Q: The target is the urease accessory protein UreE from Pedobacter, and the binder is a nanobody. What are they, and where do they meet?
Target sequence (possibly one domain of the protein): MIKVDRVIANLYDDAKSYSNCKIDVLQLEWYDTTKRILRMLTDGGREIAIHHLAQDQLFHGDILHQEGKNIIVVQIIPGPCIVFQPLSFKDMAIVCFEIGNKHIPVFINKDKEVIIAFEEPLYQFLKRGGFKPRKEDRIIERTSTLMIHKWSSSGQVISLASK
Starting binder sequence: QVQLVESGGGSVQPGESLRLSCQASGRGSNLDVMAWYRQAPGKQRELVARISEDGFPFYGDSAWGRFTISRDNTRNTVYLQMTSLNVEDTAVYYCNGESRDPSWPNFYSFYWGRGTQVTVSS

A: UreE is a nickel-binding chaperone that helps deliver the metal to urease. Measured data play no part here: every structure and every effect on binding is computed. Residues are numbered sequentially along each chain, so binder numbers don't follow an antibody scheme.

The modelled site combines strands, a short helical stretch and loops. On the target, L11, A15, Y18, I23, I71, P78, I139 and I140 offer greasy surface, while K16, K22, K110, D111, D137, R138 and E141 supply charge. In the starting design, binder F56 and F58 in CDR2 cover the region around A15 and I23, and binder Y59 pairs backbone to backbone with C21 and I23. Framework D61 forms a salt bridge with target K22. From CDR3, F107, Y108 and F110 reach N109, H60, P78, I139 and I140. This design is the first reference.

Q: Take two CDR3 replacements together, E98→D and F107→L. What does shortening the acid and swapping the aromatic ring do?

A: The variant is predicted to weaken binding by a large margin. In the reference, binder E98 hydrogen-bonds to target Y12 and H60, and binder F107 lies against target N109 and I140. The variant has no reliably modelled pose, so its new contacts can't be read. The shorter acid may fall short of its partners, but the two changes aren't separated. The reference stays.

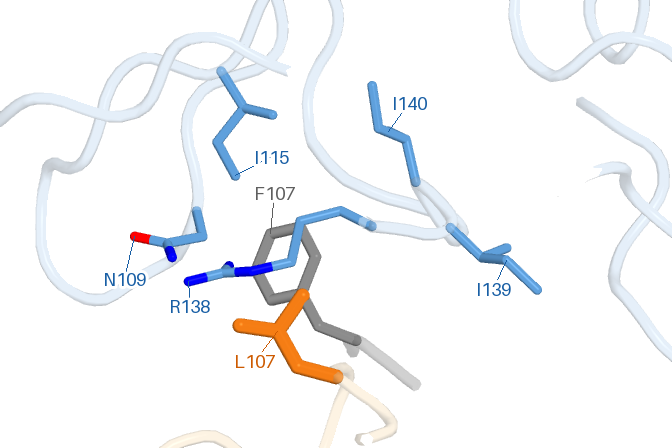
Binder F107→L, old side chain gray and new one orange, beside target residues N109, I115, R138, I139 and I140 in blue. Here and below, any dashes link polar atoms that lie close in one sampled model; a bond that most other predictions lack is treated as absent in the text.

Q: Next, F56→E in CDR2 with W104→K in CDR3. How do two charged side chains fare in place of two aromatic ones?

A: This variant underperforms the reference in silico, by a plain margin. Binder F56 had covered target A15, K16 and S19, and binder W104 had rested on target N109. With no dependable pose for the variant, it is unclear whether E56 ever meets K16. Losing two broad aromatic surfaces at once is a likely cost, though neither replacement can be blamed alone. The reference is unchanged.

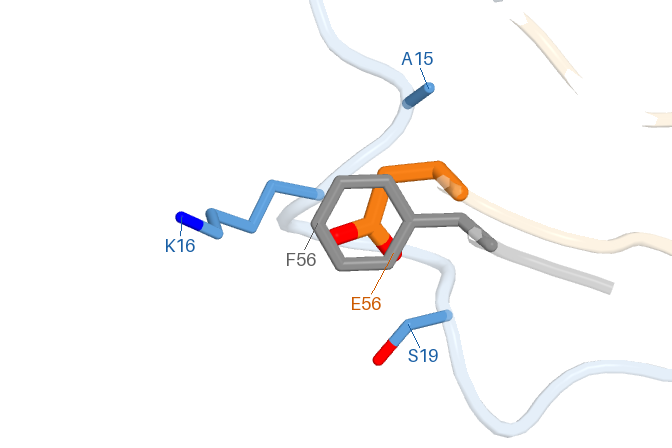
Binder F56→E beside target residues A15, K16 and S19.

Q: What about F58→Y alone, which adds one hydroxyl to a CDR2 ring?

A: Binding is predicted to weaken greatly. Binder F58 is the most buried-looking side chain of CDR2, touching target L11, A15, Y18, S19, I23 and I71. The predictions don't place Y58 with any confidence. A plausible reason is size: the ring is already enclosed, and tyrosine is larger. As the only change, this replacement carries the whole effect, and F58 remains in the reference.

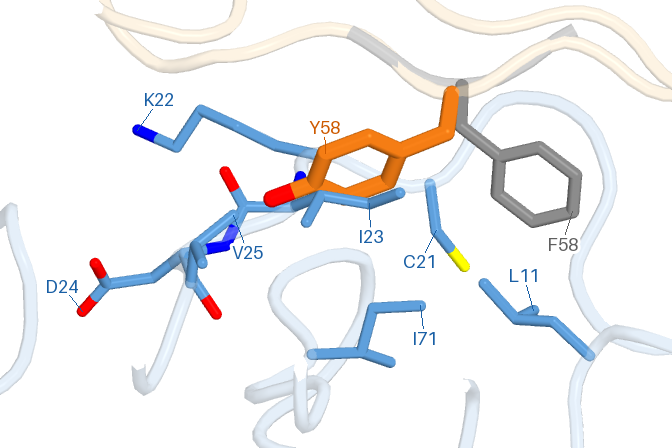
Binder F58→Y over the reference pose, with target residues L11, C21, K22, I23, D24, V25 and I71.

Q: Now F56→M in CDR2 together with Y108→N in CDR3?

A: The pair falls far below the reference in the predictions. Binder F56 gives up its ring for a flexible, still greasy chain near target A15, K16 and S19. Binder Y108, which had lain against target Y12, H60 and I139, becomes a small polar residue. The small asparagine probably can't cover that surface, but the shares of the two changes are unknown, and the variant's pose is too uncertain to help. Neither is kept.

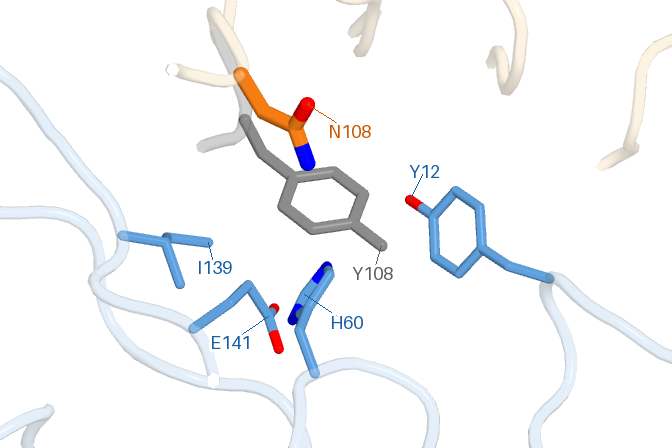
Binder Y108→N over the reference pose, with target residues Y12, H60, I139 and E141.

Q: And F110→N, a single replacement near the end of CDR3?

A: It is predicted to weaken binding severely. Binder F110 sits against target H60, P78 and I139, a largely nonpolar patch. Asparagine is smaller and polar, so it likely leaves that patch poorly covered. No trustworthy arrangement emerges for the variant, but the effect belongs to this one position. The reference keeps F110.

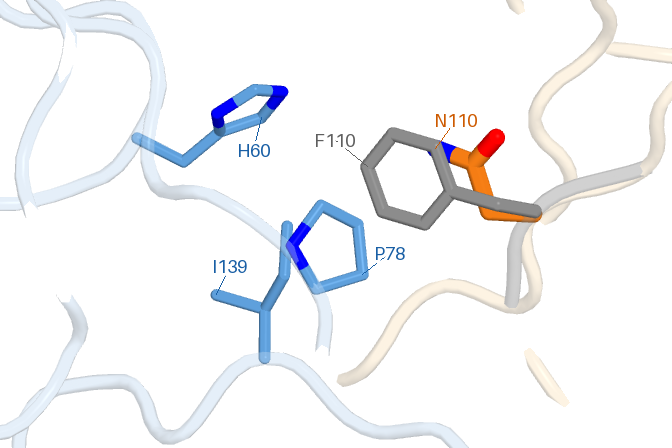
Binder F110→N over the reference pose, with target residues H60, P78 and I139.

Q: Consider F56→Q with Y108→F. The second removes only a hydroxyl. What happens?

A: The variant does far worse than the reference in silico. Binder F56 trades its ring for a polar chain at target A15, K16 and S19, while F108 would keep an aromatic ring near target Y12, H60 and I139. Loss of greasy surface at position 56 could contribute. Still, the missing hydroxyl can't be cleared, since the two were changed together and the pose isn't reliable. Both are dropped.

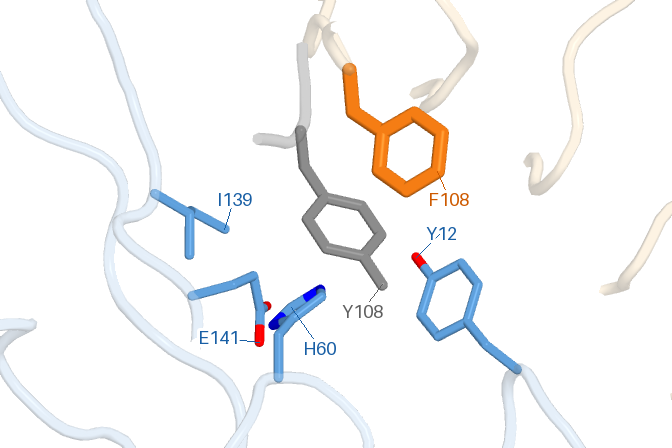
Binder Y108→F over the reference pose, with target residues Y12, H60, I139 and E141.

Q: Try V33→A in CDR1 alongside F56→N in CDR2?

A: A large predicted loss of binding follows. Binder V33 touches target Y12, and binder F56 covers target A15, K16 and S19. Both replacements are smaller, so less contact surface is the simplest inference. The model settles on no clear pose, and with both changed at once the loss can't be divided between them. The reference stands.

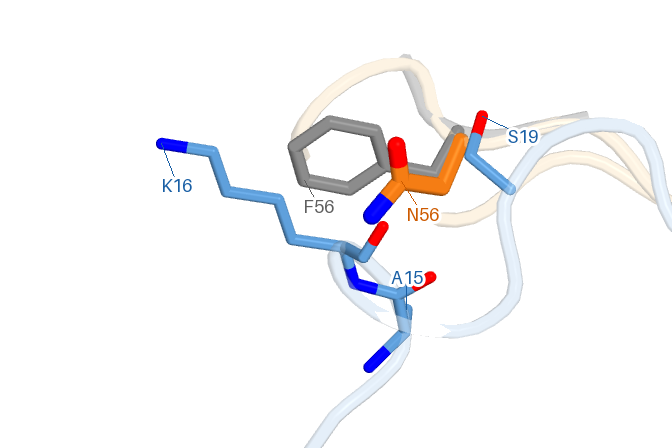
Binder F56→N over the reference pose, with target residues A15, K16 and S19.

Q: F58→Y can also be combined with Y108→W. Does a larger CDR3 ring change the picture?

A: Binding is again predicted to be much weaker than in the reference. F58→Y was costly by itself, and its extra size at the enclosed spot near target L11, I23 and I71 may be enough to explain this result. Whether W108 helps or hurts beside target Y12, H60 and I139 remains hidden, because the pair has no confident placement. The reference retains F58 and Y108.

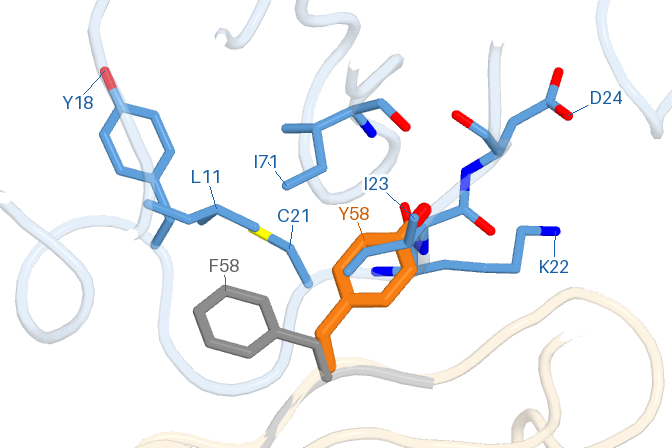
Binder F58→Y over the reference pose, with target residues L11, Y18, C21, K22, I23, D24 and I71.

Q: What does W104→P do, on its own in CDR3?

A: It outperforms the reference by a large margin in silico and becomes the new reference. The contacts don't explain why: binder W104 had rested on target N109, and P104 has no steady contact with the target at all. One possibility is that proline, the most rigid residue, helps hold the loop in a binding-ready shape. From here on, P104 is carried forward.

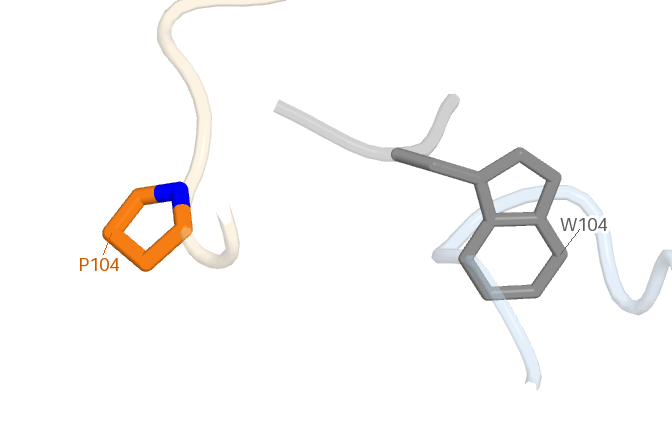
Binder W104→P, with the old binder laid onto the new pose and no target residue close enough to be drawn.

Q: On that background, take R50→G in CDR2 and S109→E in CDR3?

A: The variant is predicted to bind far more weakly. In the current reference, binder R50 lies along target L11 and I23 and hydrogen-bonds to target Y12; glycine has no side chain to do either. Binder S109 has only slight contact with target D137 and R138, so an acid there would meet both a like and an opposite charge. The lost arginine is a reasonable suspect, not a proven one, as the modelled pose is unreliable. Neither change is kept.

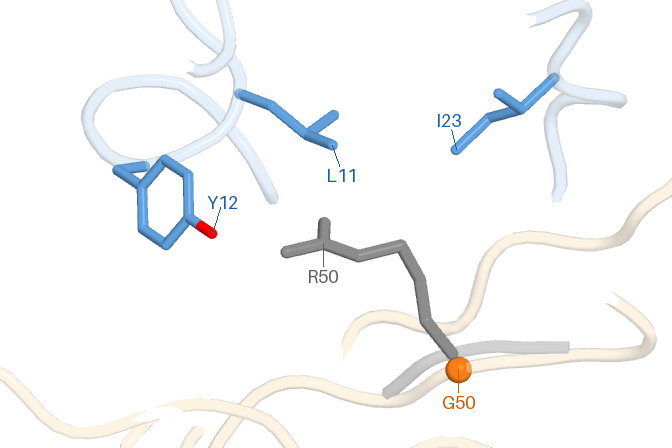
Binder R50→G over the reference pose, with target residues L11, Y12 and I23.

Q: Then Y59→G in CDR2 with S109→D in CDR3?

A: Here too the predicted loss is large. Binder Y59 pairs through its backbone with target C21 and I23. Glycine could in principle keep those hydrogen bonds, but its flexibility may make the strand harder to hold. D109 would sit near target D137 and R138, with mixed electrostatics. No pose can be trusted, and the two effects stay entangled. The reference is unaltered.

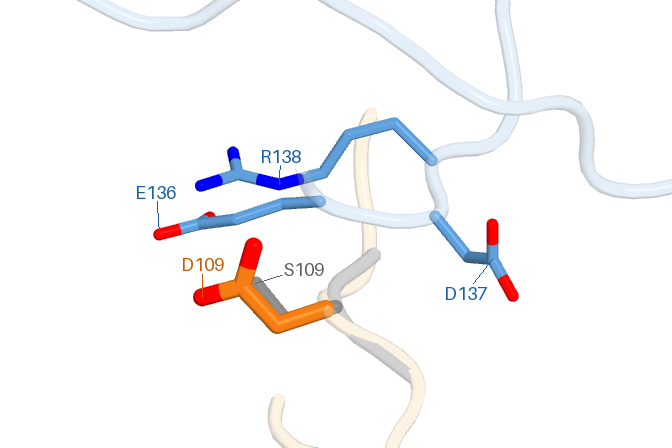
Binder S109→D over the reference pose, with target residues E136, D137 and R138.

Q: F110→M keeps a greasy side chain in CDR3. How does it do?

A: Poorly: binding is predicted to weaken by a large margin. Binder F110 touches target P78 and I139 in the current reference; M110 keeps I139 but loses P78. Contacts elsewhere go too, including those of binder R50 with target L11 and Y12 and of binder D101 with target K110. Methionine lacks the flat aromatic face, which may be what this patch needs. F110 stays.

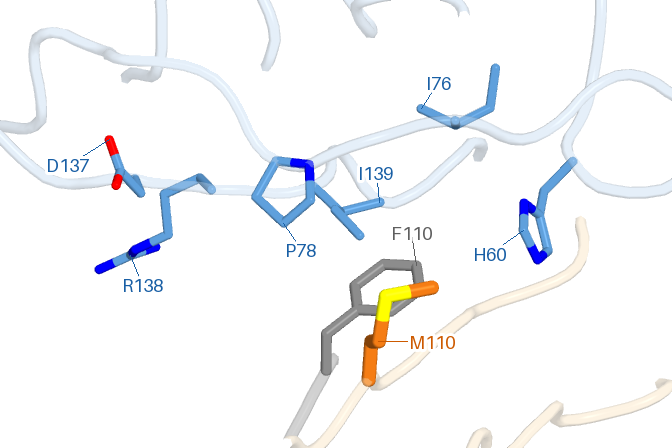
Binder F110→M beside target residues H60, I76, P78, D137, R138 and I139.

Q: What of S52→P in CDR2 paired with P105→Y in CDR3?

A: This pair sits far below the reference in the predictions. Binder S52 only grazes target A15, while binder P105 lies against target F107. Proline at 52 may disturb the CDR2 backbone, and tyrosine at 105 is much bulkier than what it replaces, but nothing separates the two. The variant's own contacts are too uncertain to read. Both are set aside.

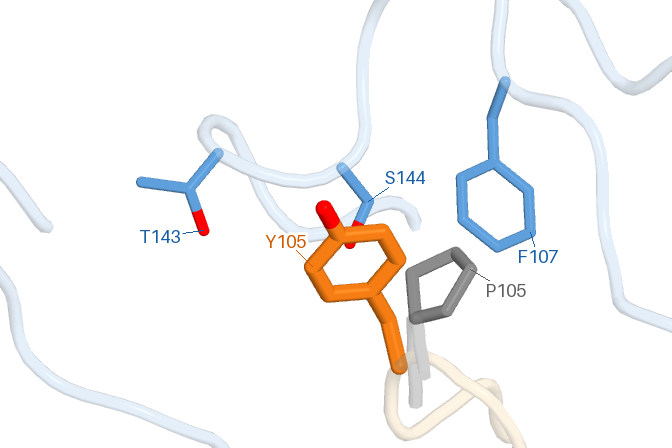
Binder P105→Y beside target residues F107, T143 and S144.

Q: Y108→G strips a CDR3 side chain away by itself. What is the effect?

A: Binding is predicted to weaken, plainly but less drastically than in many variants above. Binder Y108 loses its packing on target Y12, H60 and I139, while G108 still has backbone-to-backbone hydrogen bonding with target I139. The natural inference is that the ring's contact surface matters and the backbone link can't replace it. The reference keeps Y108.

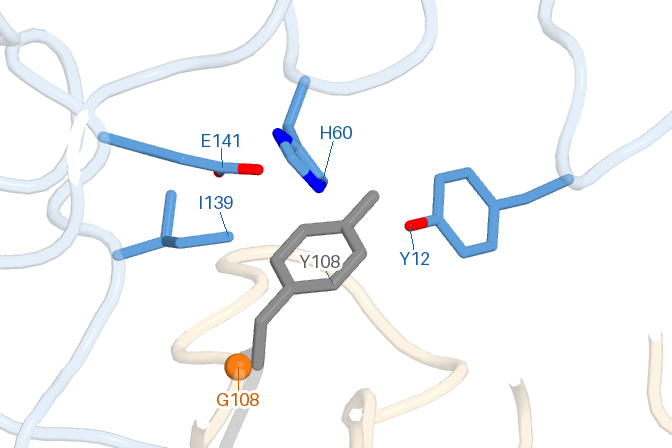
Binder Y108→G beside target residues Y12, H60, I139 and E141.

Q: Now F58→N in CDR2 together with F107→I in CDR3?

A: The pair outperforms the reference by a clear margin in silico, so N58 and I107 join P104 in the new reference. Binder F58 gives up its broad greasy contacts, but the N58 side chain hydrogen-bonds to the backbone of target Y18 and C21 and still touches I23. Binder F107 had packed on the target's own F107 and I115; I107 packs on target I115 and I140. Binder N106 also gains a backbone-to-backbone hydrogen bond with target E141, while binder R50 loses its hydrogen bond to target Y12. The new polar bonds at 58 may offset the lost ring, but the gain belongs to the pair.

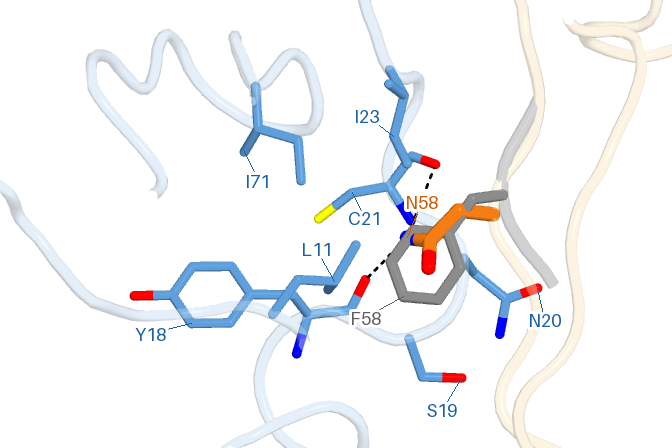
Binder F58→N beside target residues L11, Y18, S19, N20, C21, I23 and I71.

Q: With those in place, what does S99→R add in CDR3?

A: Essentially nothing: predicted binding is about level with the reference. Binder S99 makes no steady contact, whereas R99 forms a salt bridge with target D111. At the same time, the side chain of binder D101 loses its hydrogen bond to the backbone of target K110. One gain and one loss may roughly cancel. S99 is retained.

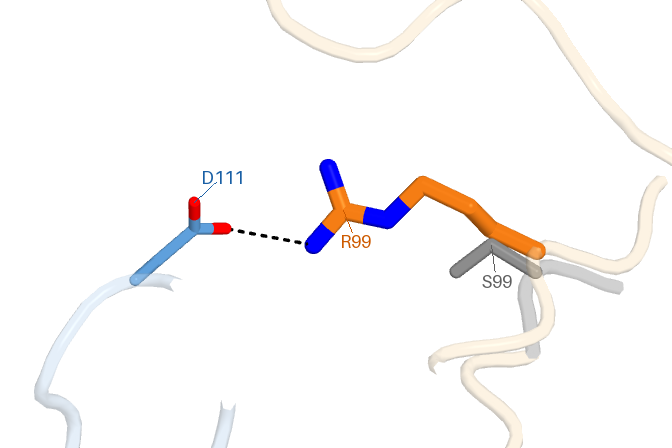
Binder S99→R beside target residue D111.

Q: And E53→R in CDR2 with P105→G in CDR3?

A: The variant performs on a par with the reference in silico. Neither E53 nor R53 holds a steady target contact. Binder P105 packs on target F107 and E141, while G105 only grazes T143 and S144, and binder R100 loses its packing on target Y12. Why these losses cost so little isn't clear from the contacts; they may be peripheral. The reference doesn't change.

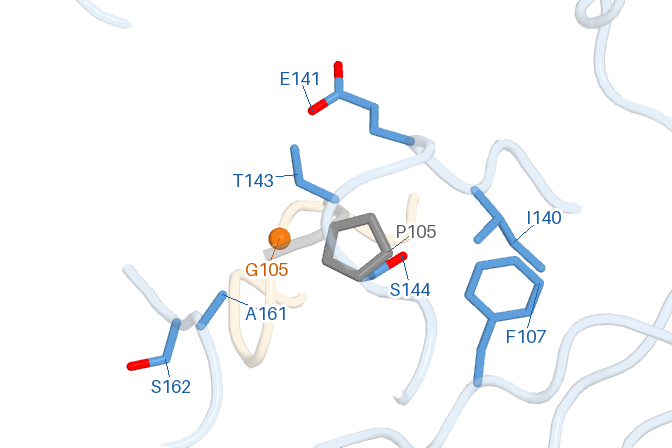
Binder P105→G beside target residues F107, I140, E141, T143, S144, A161 and S162.

Q: Which design does that leave on top, and how does it compare with the start?

A: The best is the reference carrying W104→P, F58→N and F107→I, predicted to bind far more strongly than the starting design. Its modelled interface is confident, though whether it binds in reality is unknown.
Final binder sequence: QVQLVESGGGSVQPGESLRLSCQASGRGSNLDVMAWYRQAPGKQRELVARISEDGFPNYGDSAWGRFTISRDNTRNTVYLQMTSLNVEDTAVYYCNGESRDPSPPNIYSFYWGRGTQVTVSS

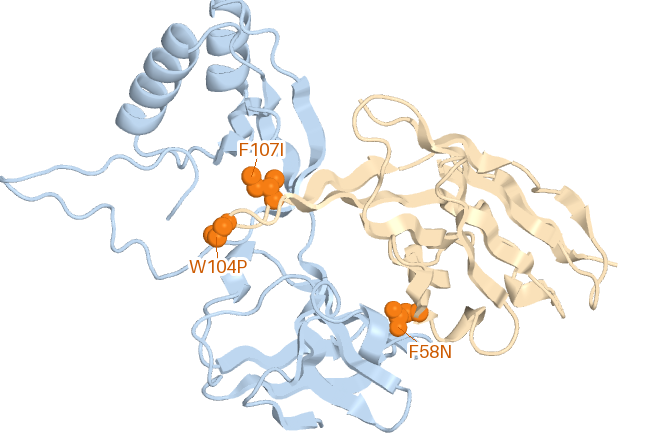
The whole final complex, target pale blue and binder pale orange, with the side chains that differ from the start as orange spheres.

Q: So what does this target want from a binder?

A: The predictions most clearly favor an aromatic side chain at binder 110, against target P78 and I139: both asparagine and methionine were costly there alone. They also favor keeping tyrosine at 108, near target Y12, H60 and I139. Removing its side chain hurt, while asparagine, phenylalanine and tryptophan were tried only alongside other changes.

At 58, beside target I23, avoid tyrosine. Phenylalanine works, and asparagine, with hydrogen bonds to the target's backbone, looks at least acceptable, though it was tested only with F107→I. At 107, isoleucine suits the greasy pair I115 and I140 in that same combination; leucine appeared only in a failing pair, so its own effect is open. Proline at 104 is strongly favored despite touching nothing, a reminder that contacts aren't the whole story.

Other advice is softer. Keeping phenylalanine at 56 over target A15, K16 and S19 is prudent, since every variant that replaced it lost, but always with a second change. The same doubt covers V33, R50, Y59 and E98, and acids at 109. Positions 53 and 99 seem tolerant, and a new salt bridge to target D111 brought no net gain. Binder D61, paired with target K22, was never varied, so its importance is only suggested by the model.